Minibinder substitutions against a Clostridium estertheticum DUF3862 protein

The surface covered by the binder was a face built mostly of β-strands, on the DUF3862 domain-containing protein of Clostridium estertheticum. It combined exposed methionines and leucines with polar asparagines, glutamines and serines. All structures and binding outcomes described here came from computation, not from measurement.

Target sequence: MTKAKFTEIQNGMNYEEVTKIIGGPGEVLSESGTKGDAYYTVMYQYEGIGSMGANSNLMFQGNKLMNKAQLGLK

Starting minibinder, 94 residues: QQEEEEKEVKEFMKDFLKAFQEAMKSGSKEALRKLKEKVVEFVKKISGAEEVEVVAPLPDGSEARRFTFRPSGFSSPRAATTLRQRLENVAQAQ

Here is the predicted structure of the unmutated complex.
């Protein structure tokens, strides 16, 4: 994941749309509930390009991006 | 040390997601407030921080308390990113 790709990702996008922008799947950090439910909540982490340990976290609920954060991306 | 920190944070995230999901499903503002308190206490425990900065001004006009979110207080940048996001989540939900 790069800084430019992170910036393209917007809240409200679904996981499939986000995966298309990034070019690959994220690592599941945690999940709660049943896939397909409106309140299914999952958090993905992506390794990033940039400083050592560059990464991002994306949280989805009901297959809609609710929050994103990053550290060290370029 | 980094692996141990990441393990503790990963376990906390399981509890956080479950509580966050339940709070959103119920619409309970009290549940979100309690979750905020849990996140703050966990960040202090892991990082050694004594103060927590409020990401956004509270509706009641409470003053922000400074917490310089310092990656150096964490052994893992991934753990730091995860916990920073949680503080922002609960602040926005209030």
């Amino acid at each position: 994941m790069t800084k430019a790709k992170f910036t393209e990702i917007q809240n409200g996008m679904n996981y499939e749309e986000v995966t298309k922008i990034i070019g690959g799947p994220g690592e599941v950090l945690s999940e709660s509930g049943t896939k397909g439910d409106a309140y299914y909540t999952v958090m993905y982490q992506y390794e990033g390009i940039g400083s050592m340990g560059a990464n991002s976290n994306l949280m989805f609920q009901g297959n809609k991006l609710m929050n994103k954060a990053q550290l060290g991306l370029k | 040390q980094q692996e141990e920190e990441e393990k503790e944070v990963k376990e906390f995230m399981k509890d956080f997601l479950k509580a966050f999901q339940e709070a959103m499903k119920s619409g309970s503002k009290e549940a979100l407030r309690k979750l905020k308190e849990k996140v703050v206490e966990f960040v202090k425990k892991i990082s050694g921080a004594e103060e927590v900065e409020v990401v956004a001004p509270l509706p009641d006009g409470s003053e922000a308390r400074r917490f310089t979110f310092r990656p150096s207080g964490f052994s893992s940048p991934r753990a730091a990113t995860t916990l920073r996001q949680r503080l922002e989540n609960v602040a926005q939900a209030q």

Helix 1 of the binder lay along target S30 to S32, Y39, M43 and M59, while helix 3 crossed target N55, N57 and N67 to Q70. Each variant was made from the running best and compared with it. Substitutions always refer to the binder.

Q85N, in helix 3, was predicted to improve binding. The glutamine had hydrogen-bonded to target N67 and to the backbone of N57 and N67. The asparagine kept the N57 backbone bond and otherwise turned to the N57 side chain and the K68 backbone. Binder P77, T81 and R84 also gained contacts, so the shorter amide may have let the helix sit closer. This variant became the running best.

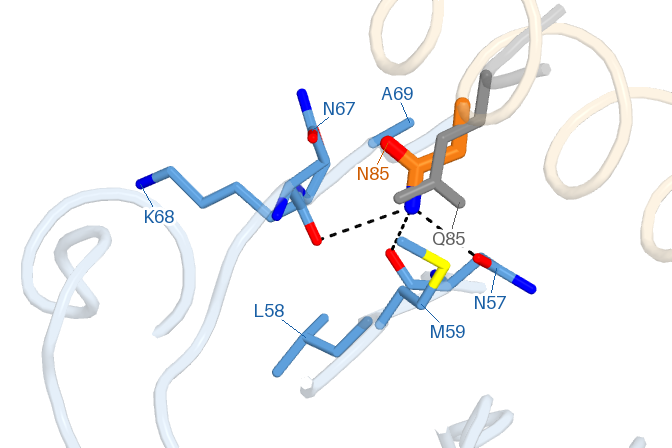
Q85N beside target N57, N67, K68 and A69, with the old side chain gray, the new one orange and target residues blue. Throughout, dashed lines are the polar contacts of just the one model drawn; only those that persist from model to model count as bonds in the text.

K14Q/R84Y left predicted binding about the same. Position 14, in helix 1, only grazed target S30 with either side chain. R84, in helix 3, had rested on target A69 and hydrogen-bonded to the Q70 backbone, whereas the tyrosine found no steady partner. Those arginine contacts seemed dispensable here, and the pair was not kept.

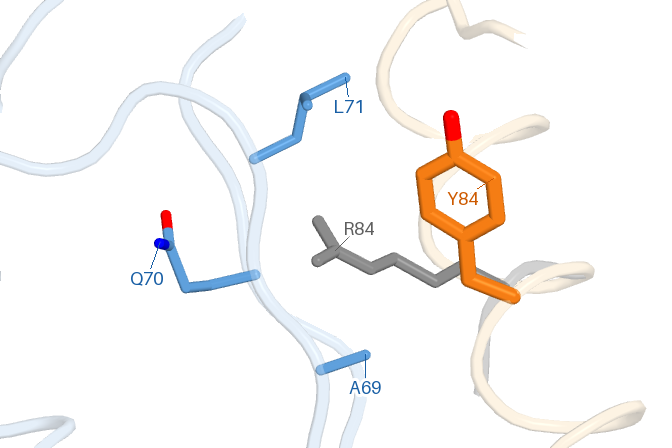
R84Y with target A69, Q70 and L71.

T81S underperformed in silico, and no reliable bound pose was found. The threonine, in helix 3, had hydrogen-bonded to target N55 while fitting against N55 to N57 and A69 to L71. Serine keeps the hydroxyl but lacks the methyl group, whose packing may have mattered among these neighbors.

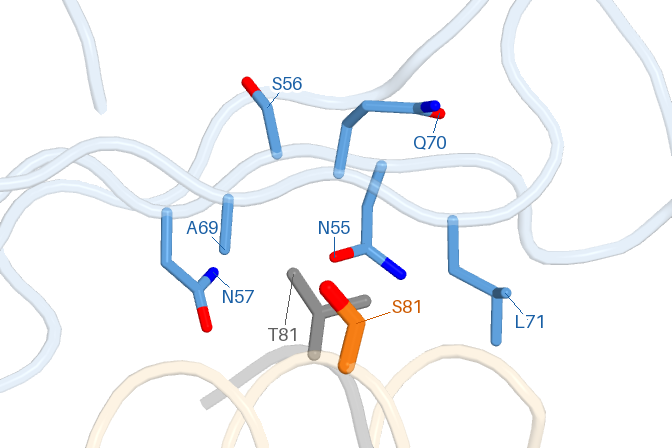
T81S among target N55, N57, A69, Q70 and L71.

Predicted binding was weaker with R78Q. This helix 3 arginine had formed a salt bridge with target E27 and lain against Q45 and N55. The variant could not be placed with confidence, possibly because the shorter, neutral glutamine offered neither the reach nor the charge of arginine.

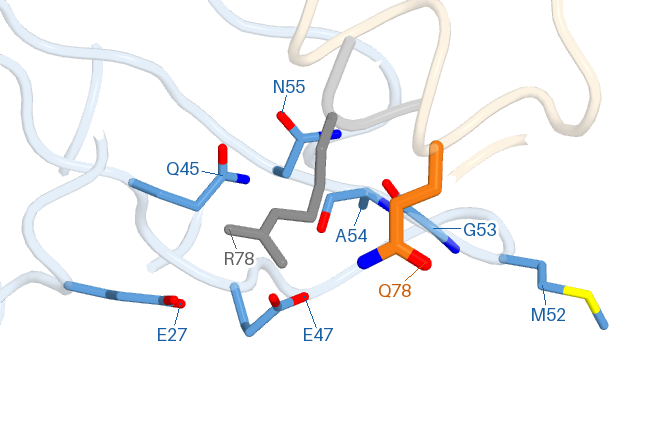
R78Q laid onto the earlier design's pose, near target E27, Q45, E47 and N55.

A80V/R86E, both in helix 3, outperformed the running best in silico by a wide margin. Valine made a hydrophobic contact with target L71, which alanine had hardly reached. R86 had lain on target M43 and M59 and hydrogen-bonded to N57, while the glutamate only brushed M43. Elsewhere, binder E88 gained a hydrogen bond to target N67, and binder R78 lost its salt bridge. Better packing on L71 and removal of a bulky charge from the methionines were both plausible causes, but neither substitution was tested alone. Both were carried forward.

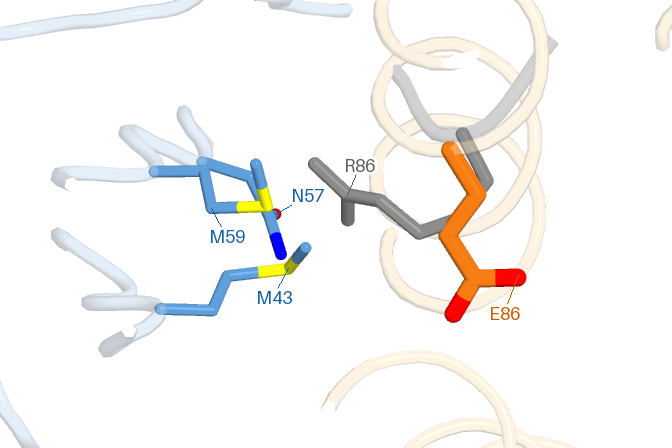
R86E with target M43, N57 and M59.

Q21E/R84Y was far inferior by the score and gave no dependable complex. Q21, in helix 1, had hydrogen-bonded to the side chain of target S32 and the backbone of S32 and Y39. Glutamate has a similar shape but cannot donate hydrogen bonds. R84 by now only skimmed target A69 to L71. This variant alone could not show which substitution was responsible.

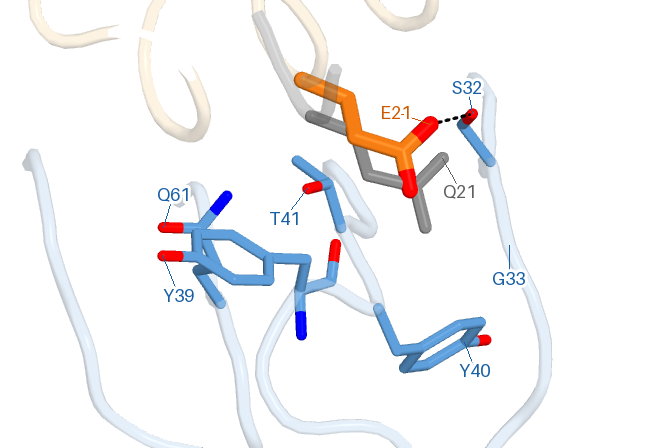
Q21E near target S32, Y39 and T41.

G61E, in a binder loop, was predicted to impair binding severely. The glycine had made only a glancing contact with target K68, and although a glutamate might have paired with that lysine, no convincing pose emerged. The loop may have needed glycine's small size or backbone freedom.

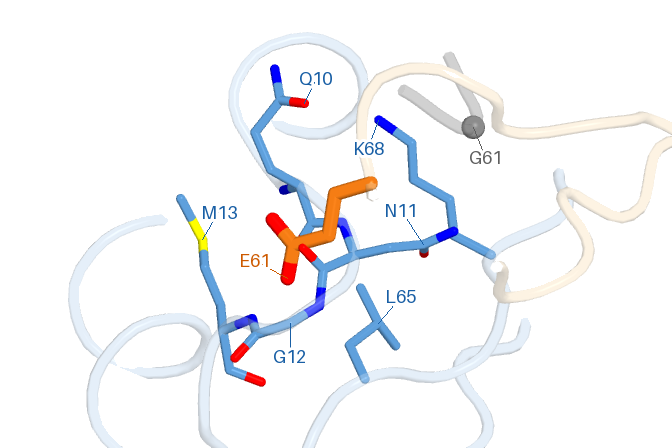
G61E laid onto the earlier design's pose, near target N11, L65 and K68.

With R78K, predicted binding was much weaker and the placement of the binder became uncertain. The arginine had been lying against target Q45 and N55. Since lysine preserved the charge, the result suggested that the broad, flat guanidinium group suited this amide-rich patch in a way that charge alone did not.

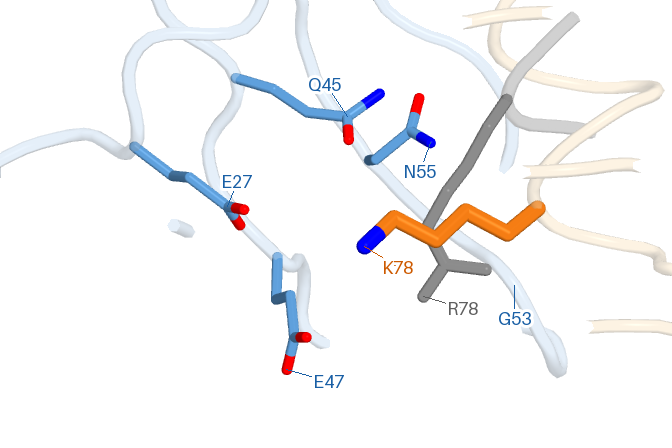
R78K near target E27, Q45, E47 and N55.

Q21N/T82A scored about level with the running best. The shorter asparagine still bonded to the backbone of target Y39 but no longer reached S32. In helix 3, alanine gave up the hydrogen bond from T82 to target N57, while binder Q92 gained one to target N67. The lost bonds appeared to be expendable or compensated, and the pair was not adopted.

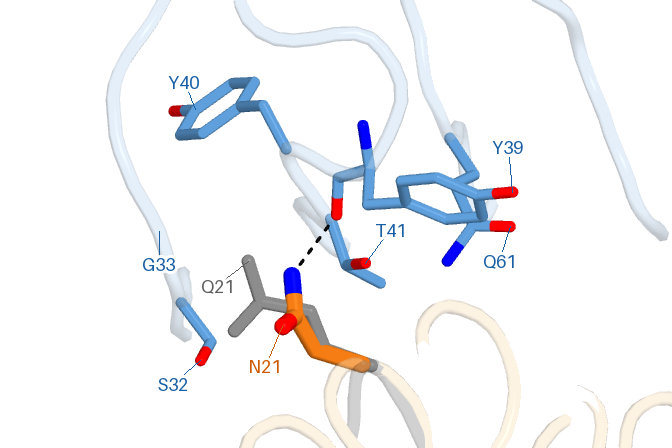
Q21N with target S32, Y39 and T41.

K10R/M13L/K18I/K25E, all in helix 1, underperformed heavily in silico and had no trustworthy pose. Binder K10 and K18 had been at the fringe of target L29 and S32, respectively. Binder M13 had packed against target L29, S30 and M43, and K25 against Y39. The substitutions also made the helix more negative near acidic target residues such as E31, but the cause could not be singled out.

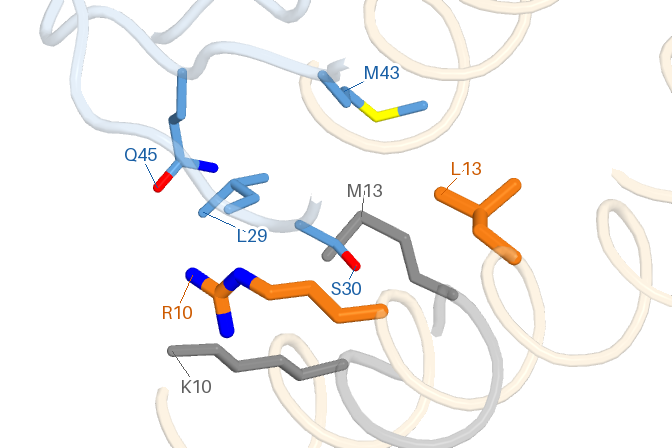
M13L and K10R laid onto the earlier design's pose, by target L29, S30 and M43.

M13L alone was predicted to bind more tightly and became the running best. Leucine met the same target residues as methionine, L29, S30 and M43, and binder Q92 gained a hydrogen bond to target N67. A branched, less flexible side chain may have fitted this hydrophobic patch better. The previous loss therefore seemed to involve the other three substitutions.

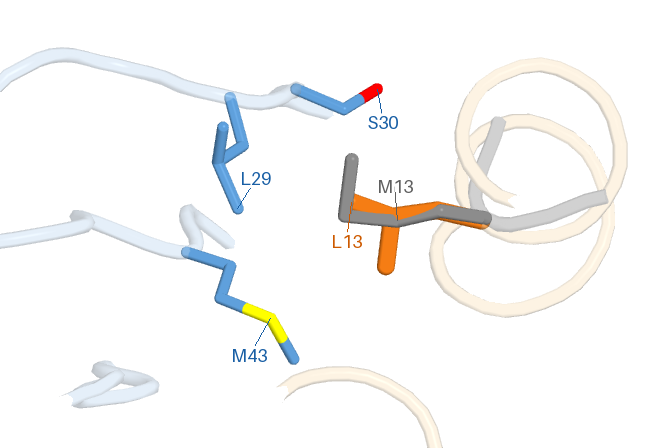
M13L against target L29, S30 and M43.

R84Y alone was predicted to bind far more weakly. The tyrosine packed on target L71, where arginine had made only marginal contact. However, binder L13 lost target S30 and M43, and binder F20 lost M66. The ring may have shifted the binder at the expense of helix 1. Because R84Y had been tolerated earlier alongside K14Q, its cost appeared to depend on the surrounding sequence.

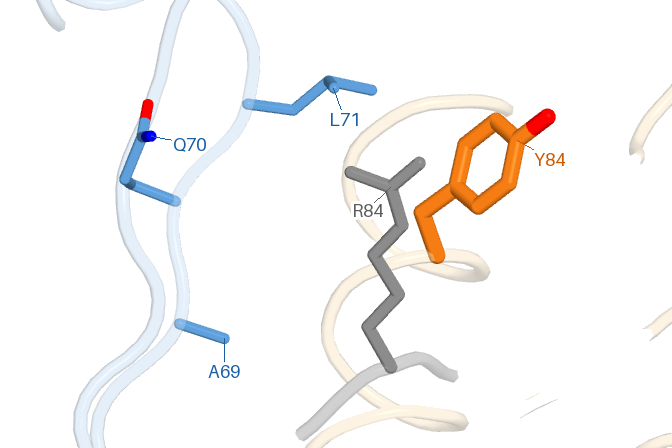
R84Y beside target A69, Q70 and L71.

Q1S/T81S/T82I/N89T was superior by the score, and all four substitutions were carried forward. Position 1 had no steady target contact before or after. In helix 3, S81 packed less widely than threonine but hydrogen-bonded to target N57 as well as N55. I82 traded a hydrogen bond to N57 for hydrophobic contact with target L29 and M43, the patch already covered by binder L13. T89 stayed on target M59 and let go of N67. In helix 1, F16 and L17 gained contacts with target M59 and T41, respectively. No single substitution could be credited, but T81S, unfavorable by itself earlier, was accommodated in this setting.

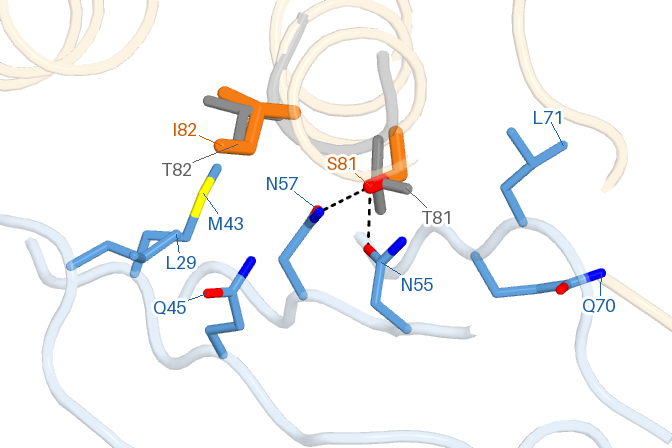
T81S and T82I with target L29, M43, N55, N57 and Q70.

K14Q/F16L/K18M/I82A was predicted to impair binding greatly, leaving no credible pose. Both lysines had been peripheral, near target S30 and S32. F16 had covered target M59, and I82 had covered L29 and M43. Shrinking these hydrophobic side chains together was a likely cause, though alanine at 82 had been tolerated in an earlier design.

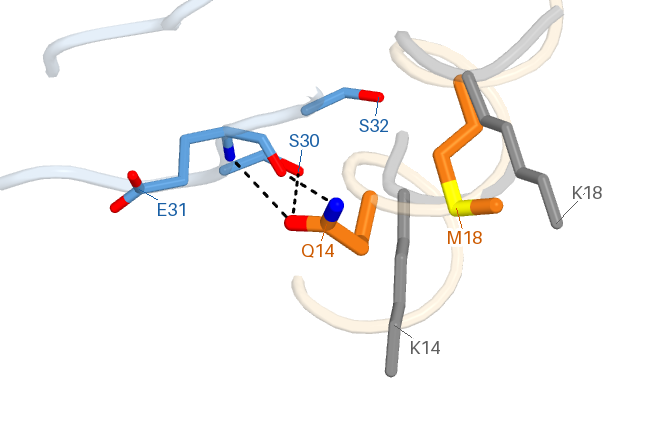
K14Q and K18M near target S30, E31 and S32.

Q21E alone made no clear difference to predicted binding and was not kept. Glutamate lost the hydrogen bonds to the target backbone, but still bonded to the S32 side chain and packed on S32 and Y39. Together with the result for R84Y alone, this pointed toward the tyrosine as the likelier problem in Q21E/R84Y.

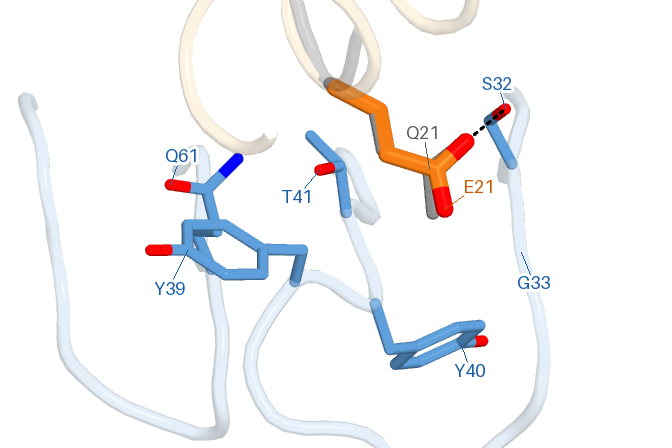
Q21E with target S32, G33 and Y39.

Predicted binding fell sharply with L13V/Q21M/R78Y/S81V, for which the model settled on no reliable complex. Valine shortened the side chain facing target L29 and M43, and tyrosine replaced the arginine on target Q45 and N55. Methionine at 21 and valine at 81 removed the polar groups that had bonded to target S32, Y39, N55 and N57. Any of these changes could have contributed.

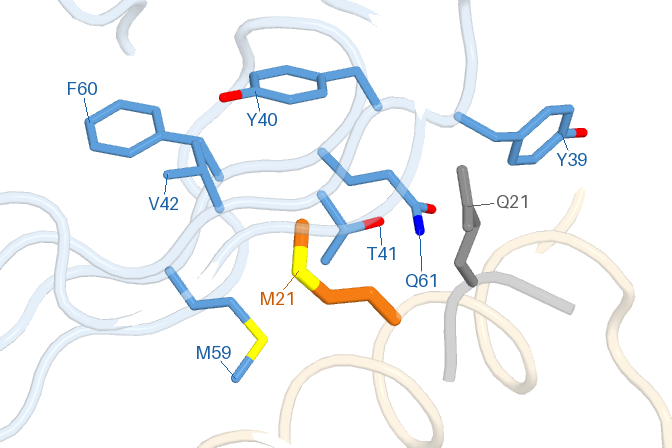
Q21M laid onto the earlier design's pose, near target Y39, T41, M59 and Q61.

L13Q/R78K/E88D/Q92E was inferior by the score despite forming new polar contacts. Q13 hydrogen-bonded to target S30, and K78 stayed on Q45 and N55 while forming a salt bridge with E47. Further along helix 3, however, D88 lost the hydrogen bond to target N67, and E92 lost those to N11 and N67. Binder I82 also came off target M43. These losses, and an amide placed on a hydrophobic patch, may have outweighed the gains.

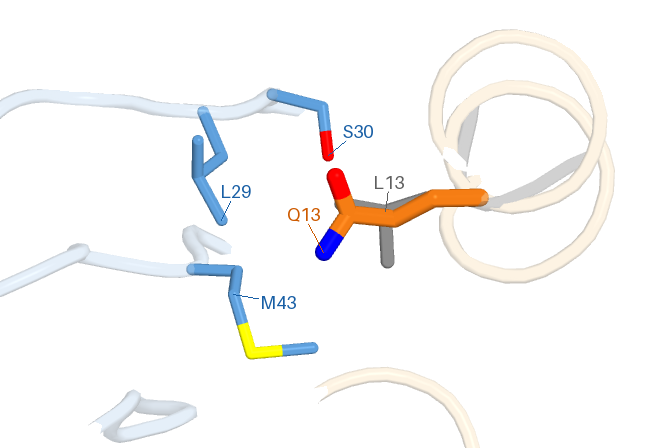
L13Q against target L29, S30 and M43.

S81Y underperformed in silico. The tyrosine packed on target Q70 and L71 but lost serine's hydrogen bonds to N55 and N57. Binder P77, R78 and V80 lost their contacts with target G53, Q45 and L71, respectively, suggesting that the ring pushed this end of helix 3 away.

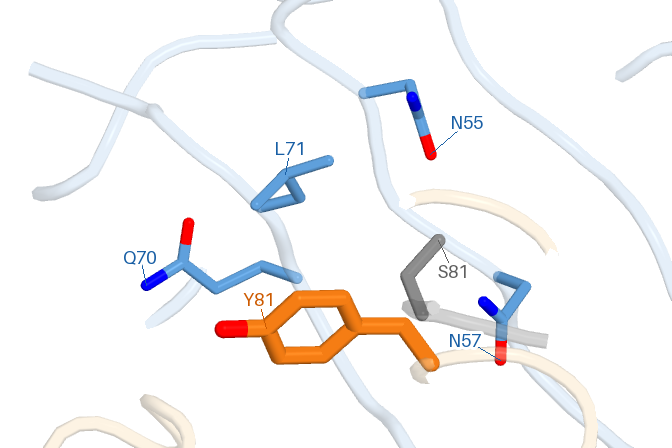
S81Y with target N55, N57, Q70 and L71.

The best design overall carried Q1S/M13L/A80V/T81S/T82I/Q85N/R86E/N89T. It was far superior to the start by the score, and its interface was predicted with confidence.

Final sequence: SQEEEEKEVKEFLKDFLKAFQEAMKSGSKEALRKLKEKVVEFVKKISGAEEVEVVAPLPDGSEARRFTFRPSGFSSPRAVSILRNELETVAQAQ

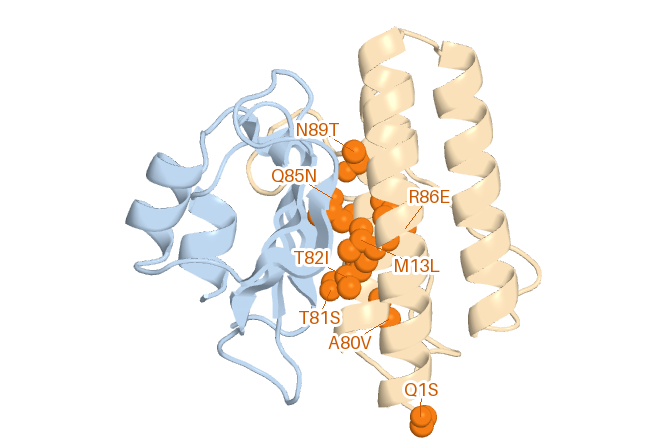
The whole final complex, with the target pale blue, the binder pale orange and side chains that differ from the start as orange spheres.

Overall, the predictions favored hydrophobic cover for the target's exposed leucines and methionines. Binder L13 and I82 shared target L29 and M43, binder F16, L17 and F20 gathered on target M59, and binder V80 met target L71. Against target N55, N57 and N67, they favored compact hydrogen-bonding side chains: asparagine at binder position 85, and threonine or serine at 81 depending on its neighbors. Binder E88 and Q92 added bonds to target N67, though neither was tested alone. Arginine was preferred at binder position 78, over target Q45 and N55, and glycine at loop position 61. Position 21, by target S32 and Y39, accepted several polar side chains. The predictions argued against tyrosine at 81 or 84, where added contact with target L71 came with lost packing elsewhere, and against shrinking several hydrophobic interface residues at once.